# Mutational analysis of a nanobody designed against Spo0A

The target is the C-terminal region of sporulation initiation factor Spo0A from Ruminococcus: MNNVVAIIVKTLLNLGIAPNTKGYHYLRDVIFMCVTSNEHITNFSKTLYAKLADKYQTSECSIERAVRHAIKSGWYRHNEELAEKIFMNTLQSTNDIPTNSVFISTVSEWIRINCADLL

The starting binder is a nanobody (VHH): QVQLVETGGGLVQPGGSLRLSCTASGYTFDDYLDNWVRQAPGKGLEWLSGISESGNNIYYVDSVKGRFTISRDNAKNTLYLQMNSLQPDDTAVYFCARRVVDIQELTITWYWGQGTQVTVSS

Modelled complex:
């Protein structure tokens, strides 16, 4: 049983990510890799997308598109209280929806900082 | 499955140095981090340092920065901890540990050695 996965799942659901989509599964997995990484990963790399593409037997481009769709479609459903806590420093600009890279890195860092005792 | 064996512990005077070794047997297919952790008498486990399989990422707890150096020799499948400027409060059992991340199953597994005693005595 992995408490890290449970925290990732709860966070994604509260950020509006629909749990029965391809983008949800890709986000869960990539955030798991970022949070638990034995190598520091500050941005998406070919290595991360390549690992997902291998696991799911699909292309990196398909992963990128599914993640973008999941974030965009979920952004208008998110729990505003949690989104403010997680993204407050990164969403002080006029932009509405974070990029894939910003979403993944910001959520991963939030989990690392606020759940460090579970890592 | 992997097995870890620590060596190099012993008795040393304050200000002295020791180099611990940890030899791994078995193979780890998944990404892993190799770590040194210690347990002082009557205390809990204290994580000290970690190094990635590549050797490119190295981490230390603040209390040992500058005194301890982690390294690895992949040809010998061996992890090292060079400990300098040792003080009595560094007295502990020192463990090597391998943290393995399985992305397929989304799991984290720790493998532990049996430990080696380090005693710093004035």
């Amino acid at each position: 049983m992995n408490n890290v996965v449970a925290i990732i799942v709860k966070t994604l659901l509260n950020l509006g990510i629909a749990p029965n989509t391809k983008g949800y599964h890709y986000l869960r997995d990539v955030i798991f890799m970022c949070v638990t990484s034995n190598e520091h990963i500050t941005n998406f790399s070919k290595t991360l997308y390549a690992k997902l593409a291998d696991k799911y037997q699909t292309s990196e481009c398909s992963i990128e598109r599914a993640v973008r769709h999941a974030i965009k479609s979920g952004w208008y459903r998110h729990n505003e209280e949690l989104a403010e806590k997680i993204f407050m420093n990164t969403l002080q600009s006029t932009n509405d929806i974070p990029t894939n890279s910003v979403f993944i890195s910001t959520v991963s860092e939030w989990i690392r900082i606020n759940c460090a005792d579970l890592l | 499955q992997v097995q870890l064996v620590e060596t190099g512990g012993g008795l040393v005077q304050p200000g002295g140095s020791l180099r611990l070794s940890c030899t791994a047997s078995g193979y780890t297919f998944d990404d892993y981090l190799d770590n040194w952790v210690r347990q002082a008498p009557g205390k809990g486990l204290e994580w000290l340092s970690g190094i990635s399989e590549s050797g490119n990422n190295i981490y230390y707890v603040d209390s040992v920065k500058g005194r301890f150096t982690i390294s690895r020799d992949n040809a010998k499948n061996t992890l090292y901890l060079q400990m300098n400027s040792l003080q009595p409060d560094d007295t502990a059992v020192y463990f090597c540990a391998r943290r393995v991340v399985d992305i397929q199953e989304l799991t984290i597994t720790w493998y532990w050695g049996q430990g080696t005693q380090v005693t710093v005595s004035s």

Residues are numbered sequentially along each chain, not by an antibody scheme. Nothing here has been assayed; all structures and effects on binding are computational predictions.

The site on the target combines a helical surface, including Asp29, Phe32, Met33, Thr36, Lys51 and Lys55, with a polar loop from Ser37 to His40. Initially, the binder's CDR3 lays Val101, Ile103, Leu106 and Ile108 against the helical surface, while Asp31 (CDR1), Ser52 and Ser54 (CDR2) and Arg99 (CDR3) hydrogen-bond to the loop. Each trial modifies, and is compared with, the best design so far, called the template.

## 1. Leucine 106 to lysine

Mutating leucine 106 to lysine is predicted to be severely damaging. In the template, this CDR3 leucine rests against target Val5, Arg28, Asp29 and Phe32, whereas the mutant cannot be placed reliably. Burying a charge on this partly hydrophobic patch is probably costly, and leucine stays.

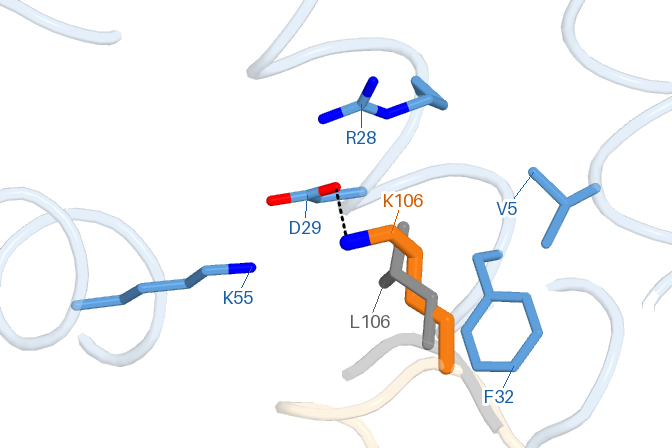
Leucine 106 (gray) to lysine (orange), with target Val5, Arg28, Asp29 and Phe32 in blue. Each close-up shows one of several predicted models, with close polar atoms joined by dashes; a bond that most other predictions lack is treated as absent in the text.

## 2. Aspartate 31 to arginine

Changing aspartate 31 to arginine leaves predicted affinity about the same, so aspartate remains. A salt bridge to target Lys51 and a backbone hydrogen bond to Asn38 give way to packing against Met33 and a bond to its backbone. These new contacts may offset the positive charge now beside Lys51.

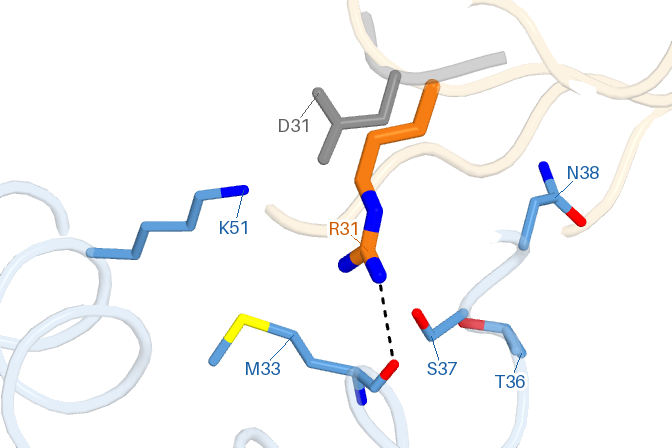
Aspartate 31 to arginine, with target Met33, Asn38 and Lys51.

## 3. Tryptophan 110 to phenylalanine

The mutation of tryptophan 110 to phenylalanine comes out ahead in the prediction and enters the template. This CDR3 tryptophan has no persistent target contact, and phenylalanine only grazes target Met1. Binder Asp31 and Ser54 gain hydrogen bonds to target Asn38 and Glu39 respectively, suggesting an indirect benefit.

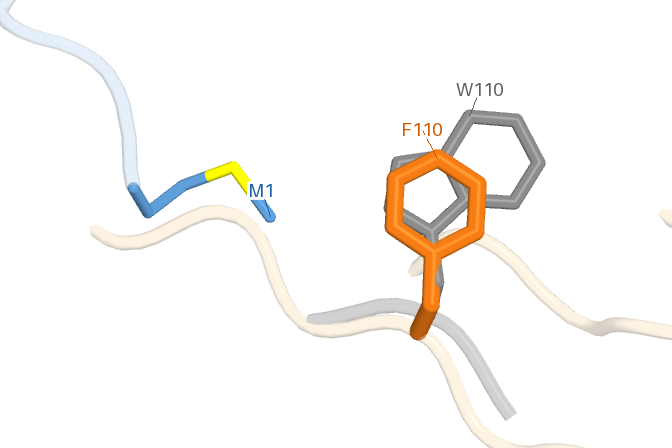
Tryptophan 110 to phenylalanine, with target Met1.

## 4. Positions 33, 52, 103 and 108

Together, leucine 33 to isoleucine, serine 52 to threonine, isoleucine 103 to leucine and isoleucine 108 to phenylalanine produce a large predicted loss, and none is kept. In the template, the first two positions contact target Asn38 and Glu39, and the others contact the helical surface. The mutant has no dependable modelled arrangement, and no single mutation can be blamed.

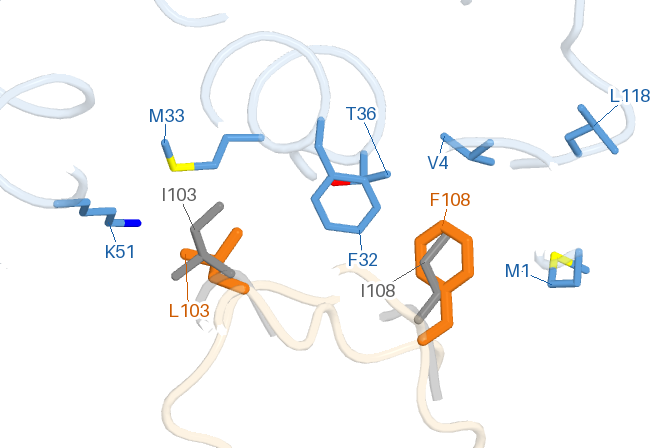
Isoleucine 103 to leucine and isoleucine 108 to phenylalanine, with target Phe32, Met33 and Thr36.

## 5. Aspartate 31 to isoleucine

With aspartate 31 mutated to isoleucine, the nanobody is predicted to bind more weakly, and the template stands. Hydrogen bonds from this position to target Asn38 are replaced by packing against Lys51. Unlike aspartate or arginine, isoleucine has no side-chain hydrogen-bonding group, which may explain its poorer fit.

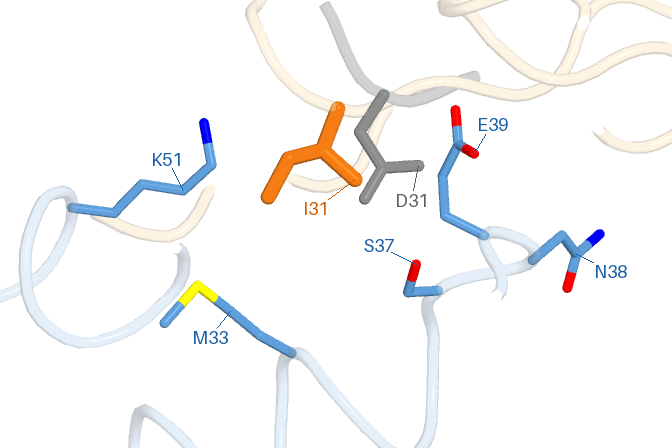
Aspartate 31 to isoleucine, with target Ser37, Asn38 and Lys51.

## 6. Serine 52 to histidine

On changing serine 52 to histidine, predicted affinity decreases sharply. Serine hydrogen-bonds to target Glu39, whereas histidine merely lies against Asn38 and Glu39. Binder Asp31 and Ser54 also lose bonds to this loop, suggesting that the ring crowds a close-fitting polar network. Serine is retained.

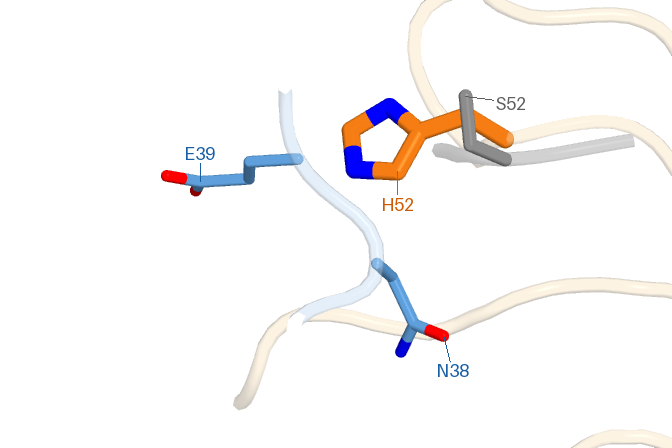
Serine 52 to histidine, with target Asn38 and Glu39.

## 7. Isoleucine 103 to phenylalanine

Mutating isoleucine 103 to phenylalanine is predicted to be tolerated, without a gain, and is not adopted. The residue keeps its contacts with target Asp29, Met33 and Lys55, and the ring extends to Lys51 and Leu52. Broader contact alone does not ensure tighter predicted binding.

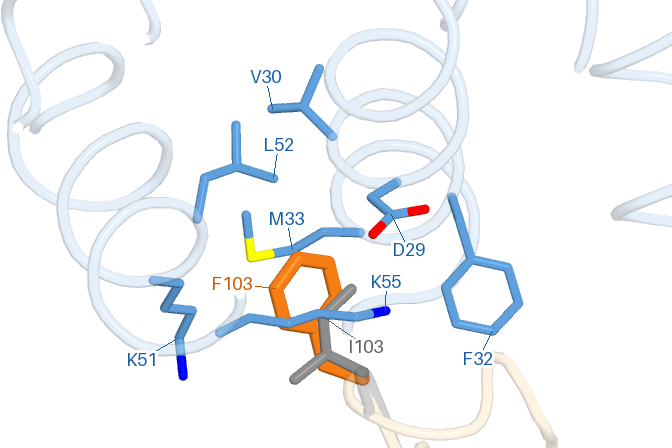
Isoleucine 103 to phenylalanine, with target Asp29, Met33, Lys51, Leu52 and Lys55.

## 8. Isoleucine 103 to lysine

The change of isoleucine 103 to lysine comes out far behind in the prediction and is discarded. Lysine still touches target Met33 but loses the Asp29 contact and the backbone hydrogen bond to Lys55. Repulsion from nearby target Lys51 may unsettle the interface, since binder Asp31 and Ser54 also lose hydrogen bonds.

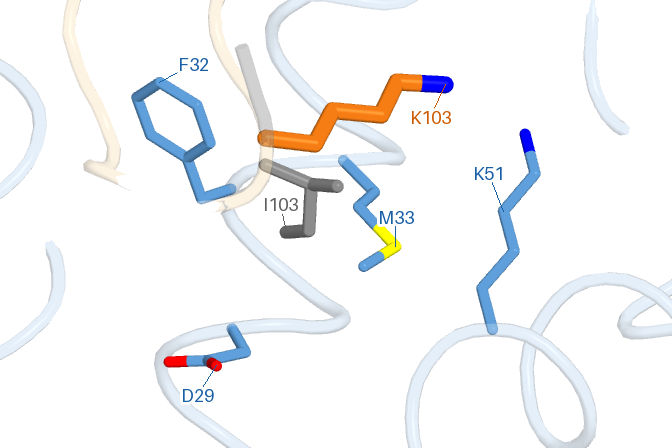
Isoleucine 103 to lysine, with target Asp29, Met33 and Lys51.

## 9. Glutamate 105 to arginine

Mutating glutamate 105 to arginine makes little difference to predicted affinity, and the template is unchanged. Neither residue steadily contacts the target, which probably explains why this CDR3 position accepts a charge reversal.

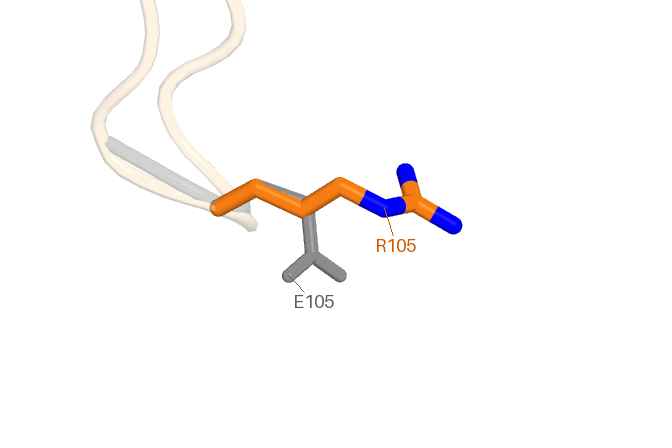
Glutamate 105 to arginine, with no target residue near enough to show.

## 10. Glutamate 53 to serine

Changing glutamate 53 to serine is predicted to be advantageous and is carried forward. The CDR2 glutamate sits near target Glu39, another negative charge, whereas serine hydrogen-bonds to it through both backbone and side chain. Exchanging repulsion for attraction is the likely benefit, although other contacts also shift, with binder Tyr59 replacing Asn57 as a partner of target His40.

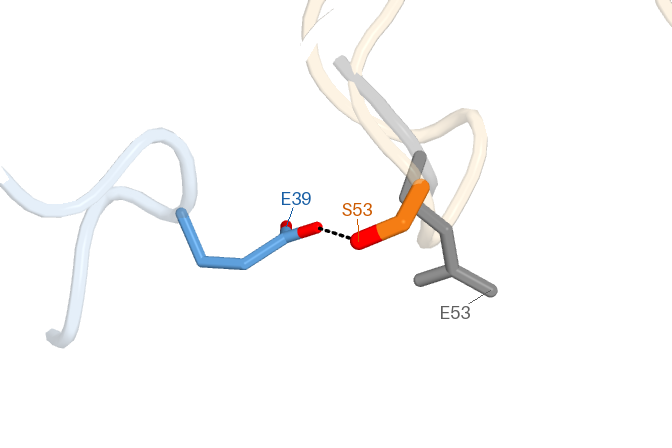
Glutamate 53 to serine, with target Glu39.

## 11. Isoleucine 103 to phenylalanine, with Ser53 present

In the updated template, isoleucine 103 to phenylalanine is again neutral in the prediction and is not kept. Packing spreads from target Met33 to Asp29, Lys51, Leu52 and Lys55. However, binder Asp30 loses its salt bridge to Lys51 and binder Val101 leaves Met33, possibly cancelling any benefit.

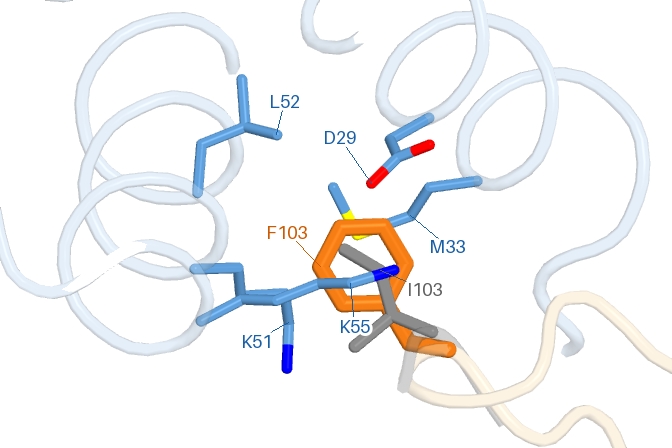
Isoleucine 103 to phenylalanine, among target Asp29, Met33, Lys51, Leu52 and Lys55.

## 12. Arginine 99 to lysine

When arginine 99 is mutated to lysine, predicted affinity holds roughly steady, and arginine stays. Lysine preserves the backbone hydrogen bond to target Asn38 but lacks arginine's side-chain bonds to Thr36 and Asn38. Those bonds appear dispensable, or are offset by new packing of binder Asp31 against target Met33.

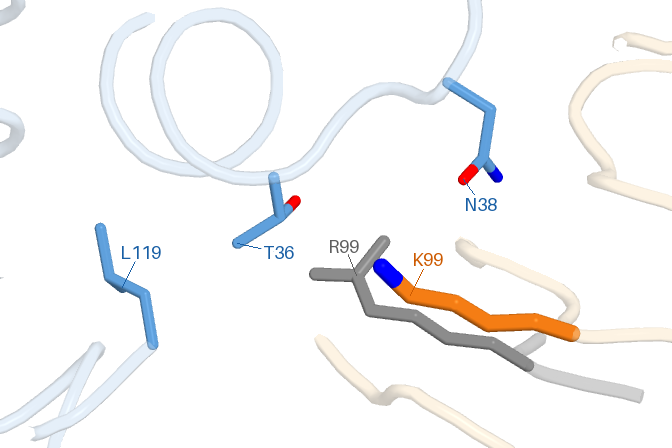
Arginine 99 to lysine, with target Thr36, Asn38 and Leu119.

## 13. Positions 29, 33, 103 and 105

Combining phenylalanine 29 to tyrosine, leucine 33 to glycine, isoleucine 103 to phenylalanine and glutamate 105 to arginine gives a predicted gain, and all four join the template. Binder positions 29 and 105 lack stable target contacts before and after. Phe103 keeps the contacts with target Met33 and Lys55 and adds Lys51.

Glycine largely gives up leucine's contact with target Asn38, against which binder Ser52 now settles. Removing bulk may let the loop seat better, but the gain cannot be assigned to any one mutation.

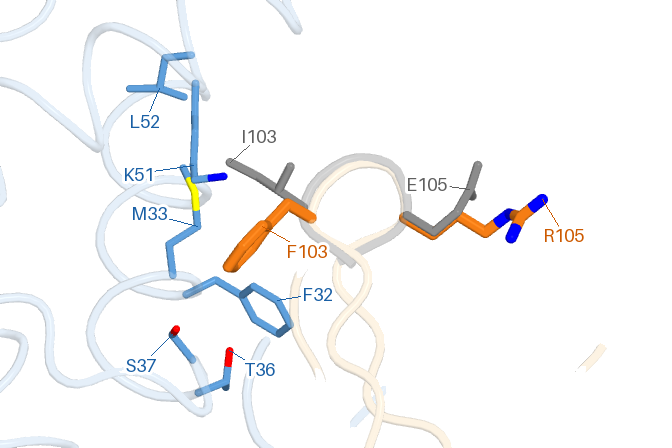
Isoleucine 103 to phenylalanine and glutamate 105 to arginine, with target Phe32, Met33 and Lys51.

## 14. Aspartate 31 to glutamine

Mutating aspartate 31 to glutamine causes a large predicted loss and is rejected. Aspartate now hydrogen-bonds to target Ser37 and Asn38, whereas glutamine only brushes Glu39 and Lys51. Binder Arg99 and Leu106 also lose backbone bonds. Polarity alone seems insufficient: unlike arginine in the earlier template, glutamine finds no substantial replacement contacts.

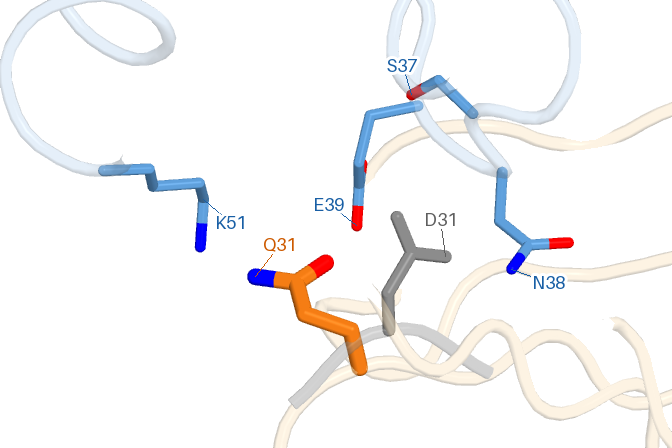
Aspartate 31 to glutamine, with target Ser37, Asn38, Glu39 and Lys51.

## 15. Glycine 33 to serine

Changing glycine 33 to serine is predicted to be tolerated but no better, so glycine remains. Serine turns a glancing contact with target Asn38 into packing and a hydrogen bond, which may only repay the cost of shedding water from its hydroxyl.

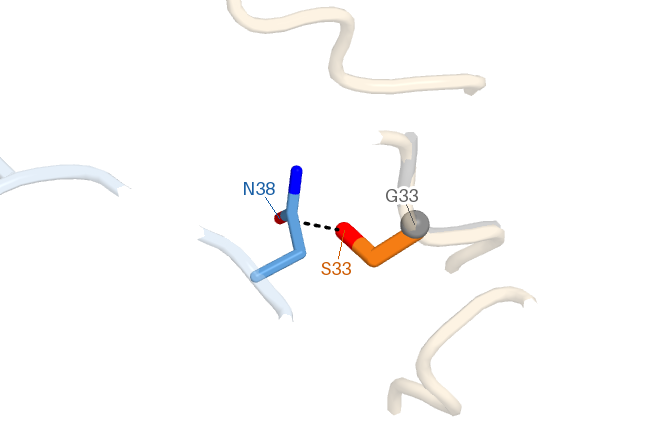
Glycine 33 to serine, with target Asn38.

## 16. Glycine 33 to proline

With glycine 33 mutated to proline, the design is predicted to bind much more weakly and is set aside. Proline makes fuller contact with target Asn38, but binder Asp31 loses its hold on target Ser37 and the Asn38 backbone. Since leucine, glycine and serine are all accommodated here, proline's constrained backbone is a likelier cause than its size.

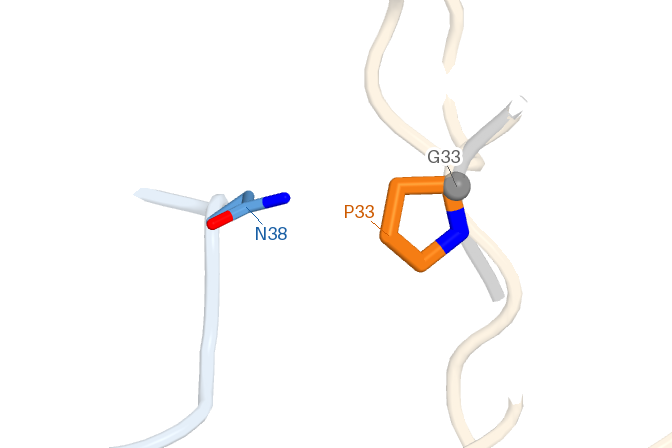
Glycine 33 to proline, with target Asn38.

## The final design and the target's preferences

The best design comes from trial 13: QVQLVETGGGLVQPGGSLRLSCTASGYTYDDYGDNWVRQAPGKGLEWLSGISSSGNNIYYVDSVKGRFTISRDNAKNTLYLQMNSLQPDDTAVYFCARRVVDFQRLTITFYWGQGTQVTVSS

It differs from the start by Tyr29, Gly33, Ser53, Phe103, Arg105 and Phe110, and is predicted to bind much more tightly, with a confidently modelled interface.

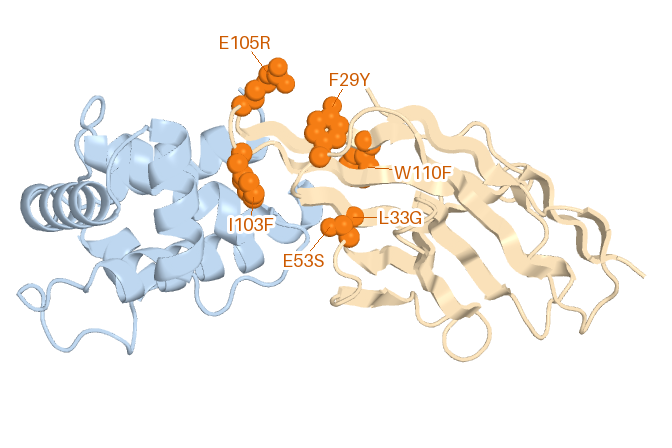
The final complex, with the target pale blue, the binder pale orange and side chains differing from the start as orange spheres.

Against the target's helical surface, the predictions favor hydrophobic CDR3 side chains, notably leucine at 106 and isoleucine or phenylalanine at 103. Binder Val101 and Ile108 complete this packing, and the backbone at 103 and 104 bonds to target Lys55. At the periphery, phenylalanine is preferred to tryptophan at 110, while 105 accepts either charge.

Against the target's polar loop, they favor compact hydrogen-bonding residues: aspartate at binder position 31 and serines at 52 and 53, supported by Ser54 and Asn57. Arginine or lysine serves at 99, and glycine or serine at 33. The predictions argue against lysine at 103 or 106, glutamate at 53 beside target Glu39, a bulky histidine at 52, proline at 33, and isoleucine or glutamine at 31.